Researcher: The target is an NADPH-dependent FMN reductase from Actinomycetes: MSKLLIVHHTVSPATSEILDAAKSAFDLEELSDVEVIARPALVASAIDTLEADGVVLLTPVNIGYLSGAMKHYFDQIYYPCLDATKKLPFAAVLHSNLDASGALRALDAITTGMEWTQVAEPLLVTGAIDAGVREQITELAGTVGAYAAGLID

The starting design is a 70-residue minibinder: SLENFKSKNPDIQAQADDVMAKMASRMRQLAVVEAKSAKDPGSKALSQEKANLKIAILIYTLRGDKLEKA

Co-folded model of the target and the binder:
């Protein structure tokens, strides 16, 4: 049984809808053997991460940087997971009303240092979560899920 | 491309044929859902269905690519 960890910082209707869209990918029959573990970023642990076969990161961009909760997650898990999670497939959705480049640089530096594998382009979302954006979020999460399940290499 | 793929290994050929059939089925379903979505572009339910079908097609595309290398 493959595990897909969703680490999320959900604080608004928009970020709640992003989380729902990501979970919706796992209604697909081809992904029915994937166990989805959703954890708020302040609660997600090194154990959650060590047990994961793929990670989806869902975060607002706060004041031009990675959210404090998401940074806290990485502060807690970085060294415990560093040697054990090489090549872990991941992708991220960032919700921002401002420039997201600082958050993207931070995330790239951290995940590169952990040798995680980015399996989809980061999705930058502004404003409301319309049907088209929902589709993109679901596709991103399902792609990570397919890698986590060993359905694709 | 997988539709013209031939392998001397009958197990690999059978897997390639199965992947092609499943991909074609999902592509037909996606065409139907895309037509419905064009008439109801705000539907989040149809957007979810489209995304799921696209994920399935991606899975079969990448499996087919791997089989062509075998």
């Amino acid at each position: 049984m493959s595990k897909l960890l969703i680490v999320h910082h959900t604080v608004s209707p928009a970020t709640s809808e992003i989380l729902d869209a990501a979970k919706s990918a796992f209604d697909l029959e081809e992904l029915s053997d994937v166990e989805v573990i959703a954890r708020p970023a302040l609660v997600a642990s090194a154990i959650d991460t060590l047990e994961a076969d793929g990670v989806v990161l869902l975060t607002p961009v706060n004041i031009g940087y990675l959210s404090g909760a998401m940074k806290h997650y990485f502060d807690q898990i970085y060294y415990p997971c560093l040697d054990a999670t090489k090549k872990l497939p991941f992708a991220a959705v960032l919700h921002s009303n401002l420039d997201a480049s600082g958050a993207l640089r931070a995330l790239d530096a951290i995940t590169t240092g952990m040798e995680w594998t980015q399996v989809a382009e980061p999705l930058l979302v502004t404003g409301a979560i319309d049907a088209g954006v929902r589709e993109q979020i679901t596709e991103l999460a399902g792609t990570v899920g397919a890698y986590a399940a060993g359905l694709i290499d | 491309s997988l539709e013209n793929f031939k392998s001397k290994n009958p197990d690999i050929q059978a897997q390639a044929d199965d992947v092609m059939a499943k991909m074609a089925s999902r592509m037909r379903q996606l065409a139907v859902v895309e037509a419905k979505s064009a008439k109801d572009p705000g539907s989040k339910a149809l957007s979810q269905e489209k995304a799921n079908l696209k994920i399935a097609i991606l899975i079969y595309t990448l499996r087919g690519d791997k089989l062509e290398k075998a």

How does it sit?

Modeller: The structures and outcomes here all come from computation, with no affinity measured. The binder's second helix makes nearly all the contacts. In the middle, its Ile55 lies against target Leu28, Thr138, Glu139 and Gly142, and its Ile59 against target Ala146, Leu151 and Ile152. Salt bridges surround this patch: binder Lys44 pairs with target Glu17, Lys50 and Lys54 with target Glu135, Lys66 with target Asp153, and Arg26, from the first helix, with target Glu30.

Researcher: What does Asn52Gln do to the binder?

Modeller: It is expected to enhance affinity, and this mutant becomes the working design. Both amides rest on target Leu28, but glutamine also hydrogen-bonds to the backbone of target Ser24. Its extra methylene probably supplies the reach.

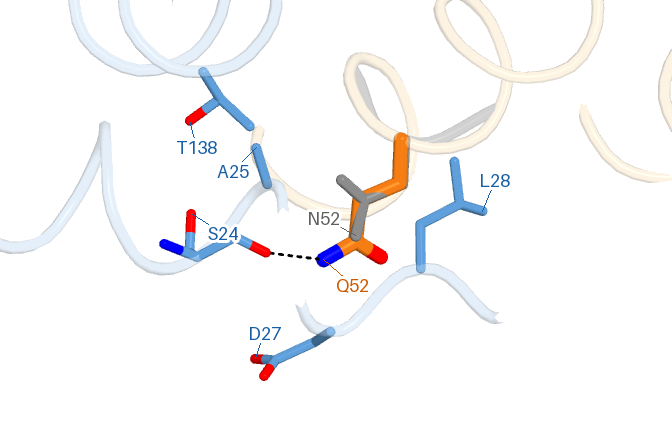
Asn52Gln, with the old side chain gray, the new one orange and target residues, including Ser24 and Leu28, blue. Dashes in these pictures mark polar contacts in a single prediction; the text follows the consensus of the predictions, so the two can differ.

Researcher: And adding Ser47Arg?

Modeller: That is expected to reduce affinity sharply, so serine stays. Arginine forms a salt bridge with target Glu135 but gives up serine's hydrogen bond to the backbone of target Ala131. That exchange doesn't explain so large a loss.

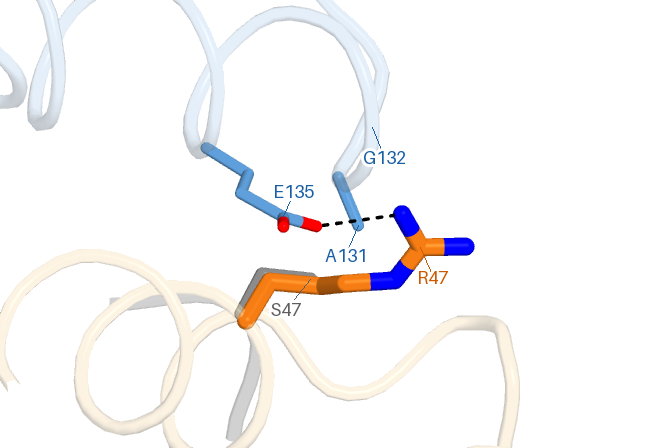
Ser47Arg beside target Ala131 and Glu135.

Researcher: What about Lys36Ala/Leu62Asn?

Modeller: The pair is expected to enhance affinity and is carried forward. Binder position 36 has no steady target contact before or after, and position 62 touches target Ile152 either way. Elsewhere, binder Ala51 gains contact with target Glu139 and Ala56 with target Glu30, while Lys54 loses its bridge to Glu139. Neither mutation can be credited alone.

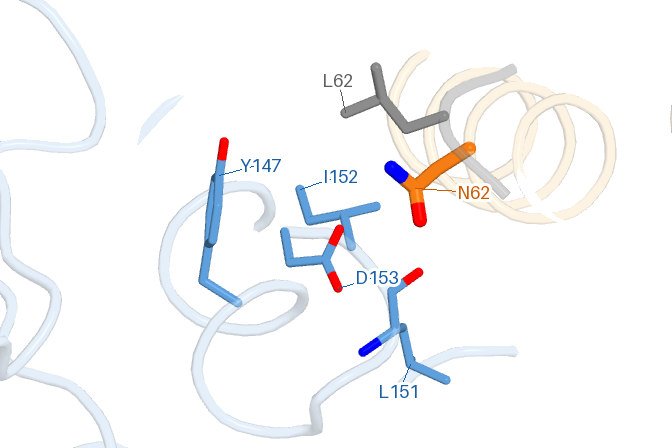
Leu62Asn near target Ile152 and Asp153.

Researcher: How does Ser1Asn/Gln52Ser/Asn62Leu fare?

Modeller: A large reduction in affinity is expected, and the working design stands. Binder position 1 makes no lasting contact, and the restored Leu62 still meets target Ile152. Ser52 loses the bond to target Ser24 and only grazes target Leu28. Serine seems too short, though the reversal at 62 may also contribute.

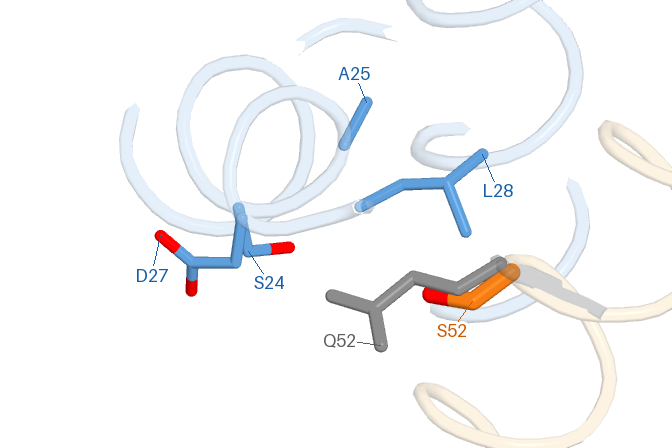
Gln52Ser beside target Ser24 and Leu28.

Researcher: And Ser47Ala/Gln48Thr/Glu68Met?

Modeller: Together they are expected to enhance affinity, and all three join the working design. Binder Ala47 still sits against target Ala131 and Glu135, without serine's hydrogen bond. Where Gln48 leaned on target Ser24, Thr48 hydrogen-bonds to target Arg134, a suitable partner for a hydroxyl. Position 68 has no steady contact in either form. Binder Lys44 also gains a bond to the backbone of target Ile129 and contact with target Asp130, so this end of the helix may seat better.

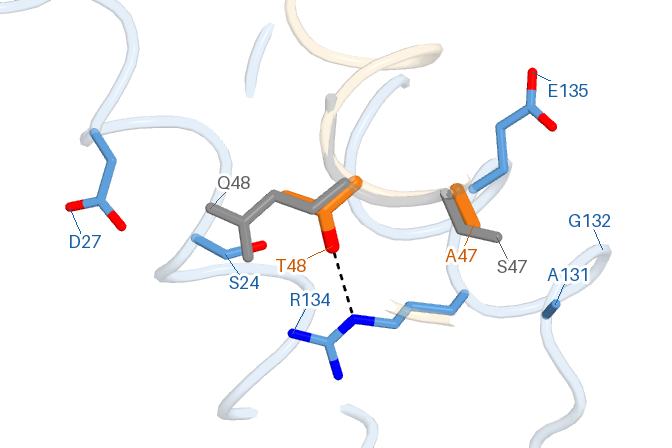
Ser47Ala/Gln48Thr among target Ser24, Ala131, Arg134 and Glu135.

Researcher: What comes of Lys44Glu/Lys50Val/Tyr60Asp?

Modeller: This mutant is expected to reduce affinity and is set aside. Binder Glu44 bridges to target Arg134 but puts a negative charge near target Glu17, lysine's former partner. Val50 touches target Glu135 without a salt bridge, and Asp60 loses tyrosine's packing and hydrogen bond with target Glu30. Making the binder more negative plausibly suits this acidic surface poorly.

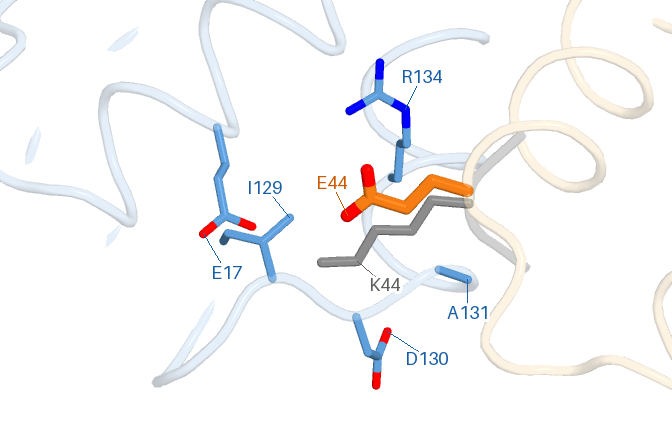
Lys44Glu near target Glu17 and Arg134.

Researcher: What about Lys44Arg/Ala51Asn?

Modeller: Expected affinity is greatly reduced, so neither is kept. The mutant has no reliable placement from which to read new contacts. Binder Lys44 had bridged to target Glu17, and Ala51 had nestled against target Glu135, Thr138 and Glu139, where asparagine may not fit.

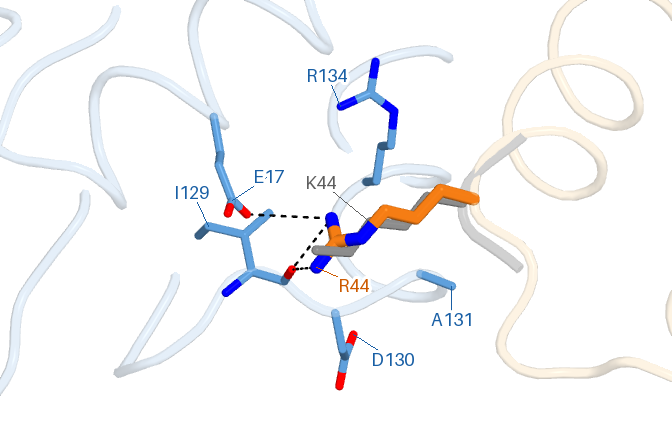
Lys44Arg with target Glu17, Ile129 and Arg134.

Researcher: And Lys50Asn/Ile55Val/Leu58His?

Modeller: Affinity is expected to stay about level, leaving the working design as it is. Binder Asn50 loses the salt bridge to target Glu135 but still touches it. Val55, also branched and hydrophobic, keeps isoleucine's contacts with target Leu28, Glu139 and Gly142, and His58 takes leucine's place on target Ile152. The bridge from position 50 looks dispensable in this combination.

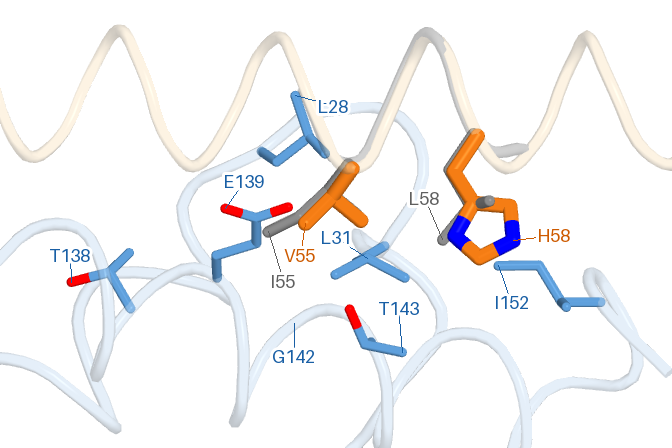
Ile55Val/Leu58His with target Leu28, Glu139, Gly142 and Ile152.

Researcher: How about Thr48Asp/Ile55Leu/Ile59Arg?

Modeller: They are expected to reduce affinity severely and are dropped. The binder's position becomes too uncertain to assign contacts. Its Thr48 had bonded to target Arg134, while Ile55 and Ile59 covered the central patch. Arginine's charge may be unwelcome against target Ala146 and Leu151, but the three effects can't be separated.

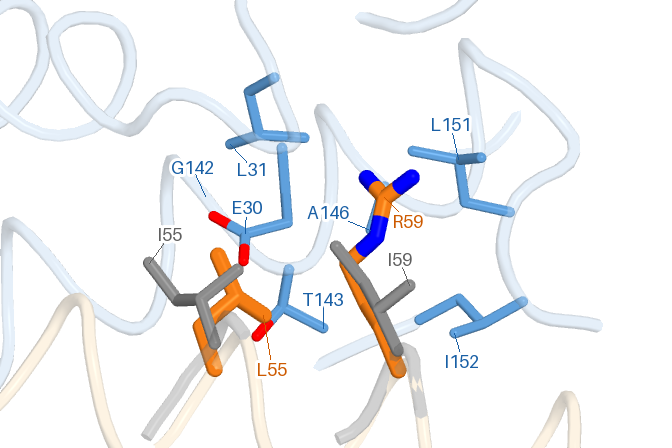
Ile55Leu/Ile59Arg, laid onto the working design's pose, near target Gly142, Ala146 and Leu151.

Researcher: What does Ala47Met/Ala56Gln/Lys66Arg give?

Modeller: Reduced affinity is expected, so it isn't adopted. Binder Met47 keeps alanine's partners, Gln56 adds a hydrogen bond to target Glu30, and Arg66 keeps the bridge to target Asp153 while bonding to the backbone of target Gly150. However, binder Lys44 loses target Ile129 and Asp130. The added bulk may shift the helix enough to outweigh the new bonds.

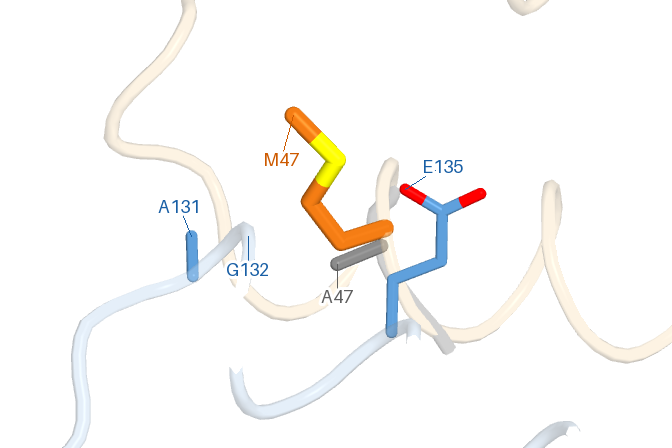
Ala47Met beside target Ala131 and Glu135.

Researcher: And Lys44Glu alone?

Modeller: Little change in affinity is expected, and lysine stays. Glutamate still lies against target Arg134, but loses the bond to target Ile129 and faces target Glu17 with a like charge instead of a salt bridge. The contacts don't explain this tolerance. It suggests that the earlier loss with Lys44Glu involved Lys50Val or Tyr60Asp.

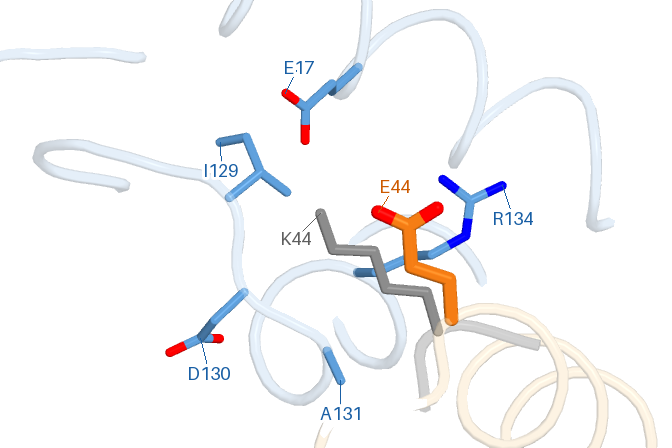
Lys44Glu with target Glu17, Ile129 and Arg134.

Researcher: What about Lys44His/Leu58Glu?

Modeller: Expected affinity hardly moves, and neither is retained. Binder His44 keeps the backbone bond to target Ile129 but lacks the bridge to target Glu17. Glu58 touches target Ile152 as leucine did. Both positions appear permissive.

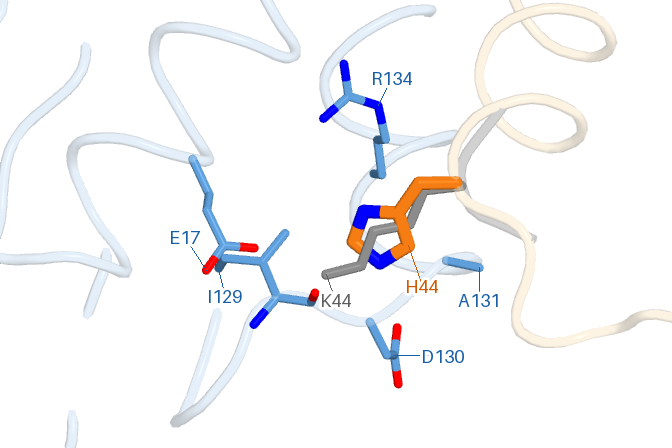
Lys44His near target Glu17, Ile129 and Asp130.

Researcher: How does Gln52Leu/Ala56Lys do?

Modeller: It is expected to reduce affinity and is left behind. Binder Leu52 meets target Ala25 and Leu28, but its side chain cannot hydrogen-bond to target Ser24. Lys56 keeps alanine's contacts without forming a salt bridge to target Glu30, which loses its bridge with binder Arg26 and its packing with binder Tyr60. Lysine may be crowding those partners.

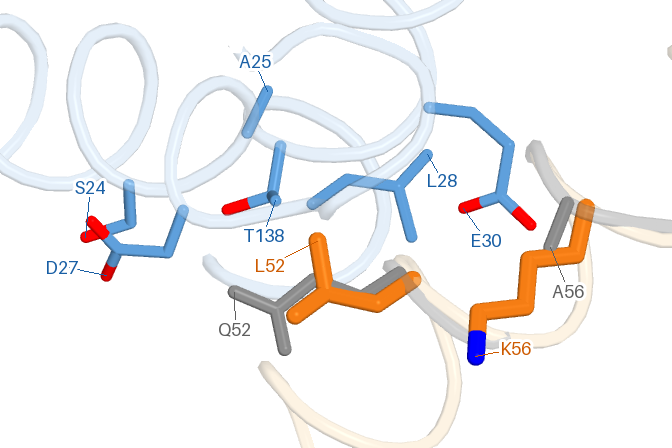
Gln52Leu/Ala56Lys beside target Ser24, Leu28 and Glu30.

Researcher: And Lys54Ala?

Modeller: That is expected to leave affinity much the same, so the working design holds. Alanine gives up the salt bridge to target Glu135 and scarcely reaches target Glu139. The bridge apparently adds little, perhaps because binder Lys50 also pairs with Glu135.

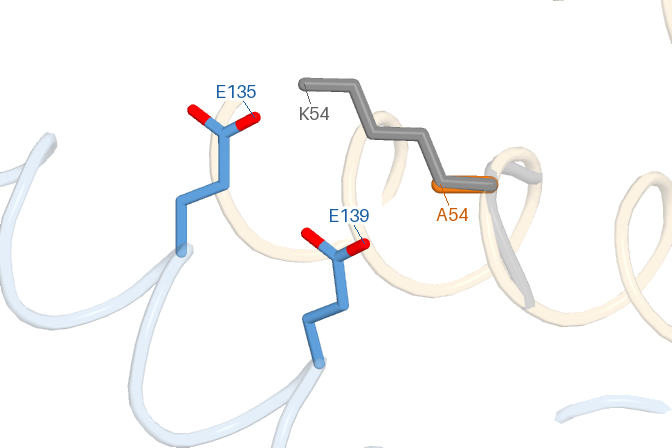
Lys54Ala facing target Glu135 and Glu139.

Researcher: What does Ala47Phe do?

Modeller: No real shift in affinity is predicted, and alanine remains. The ring keeps contact with target Ala131 and Glu135 and adds target Gly132, while binder Lys44 loses target Ile129, Asp130 and Ala131. These changes may offset each other. Size alone therefore seems not to explain the result with arginine here.

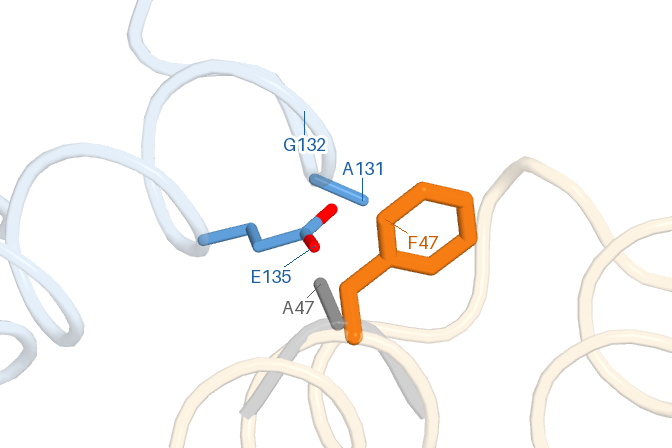
Ala47Phe beside target Ala131, Gly132 and Glu135.

Researcher: And Ser43Ala/Lys44Arg?

Modeller: Affinity is expected to be essentially unchanged, and the pair isn't taken up. Binder position 43 only brushes target Ala131 either way. Arg44, still positive, preserves the bridge to target Glu17 and the bond to target Ile129. This points toward Ala51Asn as the likelier problem in Lys44Arg/Ala51Asn.

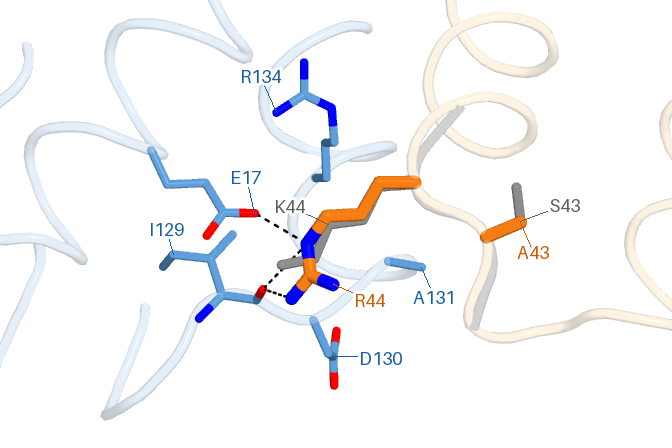
Ser43Ala/Lys44Arg near target Glu17, Ile129 and Ala131.

Researcher: What about Gln52Asn/Ala56Phe/Leu58Met?

Modeller: These are expected to reduce affinity, so none is kept. The shorter binder Asn52 loses the bond to target Ser24. Phe56 leaves target Leu28 and touches only target Glu30, which loses its bridge to binder Arg26 and its hydrogen bond to binder Tyr60. Met58 keeps target Ile152 and adds target Thr143. Lost reach at 52 and crowding at 56 are both plausible causes.

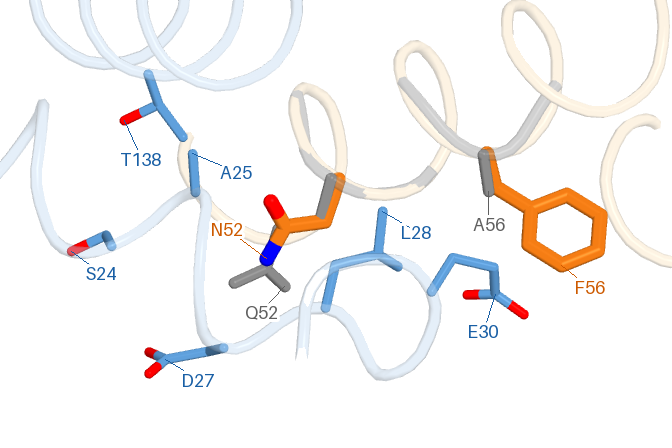
Gln52Asn/Ala56Phe with target Ser24, Leu28 and Glu30.

Researcher: And Lys50Gln/Lys54Ser/Ile59Phe?

Modeller: A steep reduction in affinity is expected, and the working design stays. Binder Gln50 and Ser54 leave target Glu135 without either salt bridge. Phe59 keeps target Leu151 but trades target Ala146 for target Glu30. The ring may fit poorly, or removing both lysines may cost much more than removing one.

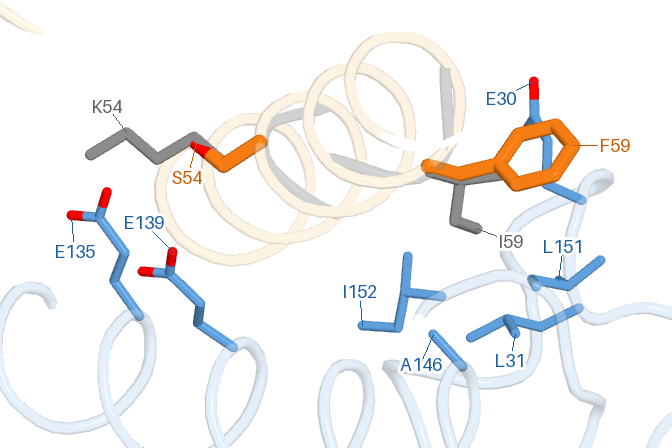
Lys54Ser/Ile59Phe among target Glu30, Glu135, Ala146 and Leu151.

Researcher: Which design is best overall?

Modeller: The working design, carrying Lys36Ala/Ser47Ala/Gln48Thr/Asn52Gln/Leu62Asn/Glu68Met. These mutations are expected to enhance affinity greatly over the start, and the interface is confidently predicted. Its sequence is: SLENFKSKNPDIQAQADDVMAKMASRMRQLAVVEAASAKDPGSKALATEKAQLKIAILIYTNRGDKLMKA

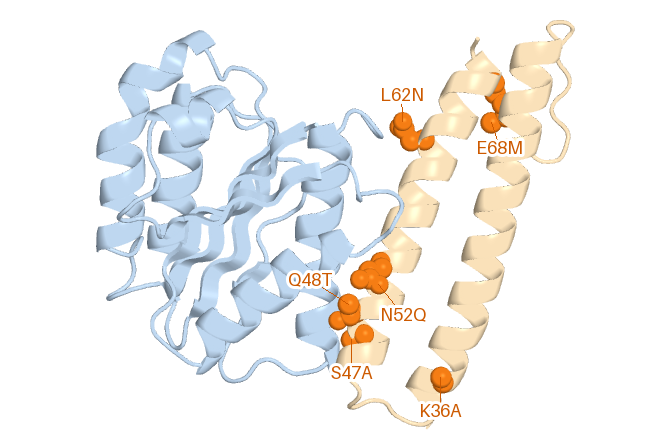
The whole final complex, with the target pale blue, the binder pale orange and side chains that differ from the start as orange spheres.

Researcher: So what does this target want from a binder?

Modeller: The predictions favor a helix with a compact hydrophobic middle and polar groups that reach their partners. The clearest case is glutamine at binder position 52, which rests on target Leu28 and bonds to the backbone of target Ser24. With less certainty, since the mutations came in groups, they favor isoleucine or valine at binder position 55, isoleucine at 59, and alanine at 51 and 56. Around these, the favored design has Thr48 bonding to target Arg134, Tyr60 and Arg26 engaging target Glu30, Asn62 against target Ile152, and lysines at 50 and 54 facing target Glu135, of which at least one seems worth keeping.

Binder positions 44 and 58 accept varied side chains, and 47 takes alanine or phenylalanine. The predictions argue against arginine at 47 and, more tentatively, against larger residues at 51 or 56, arginine or phenylalanine at 59, aspartate at 60, and any replacement at 52 that gives up the backbone hydrogen bond.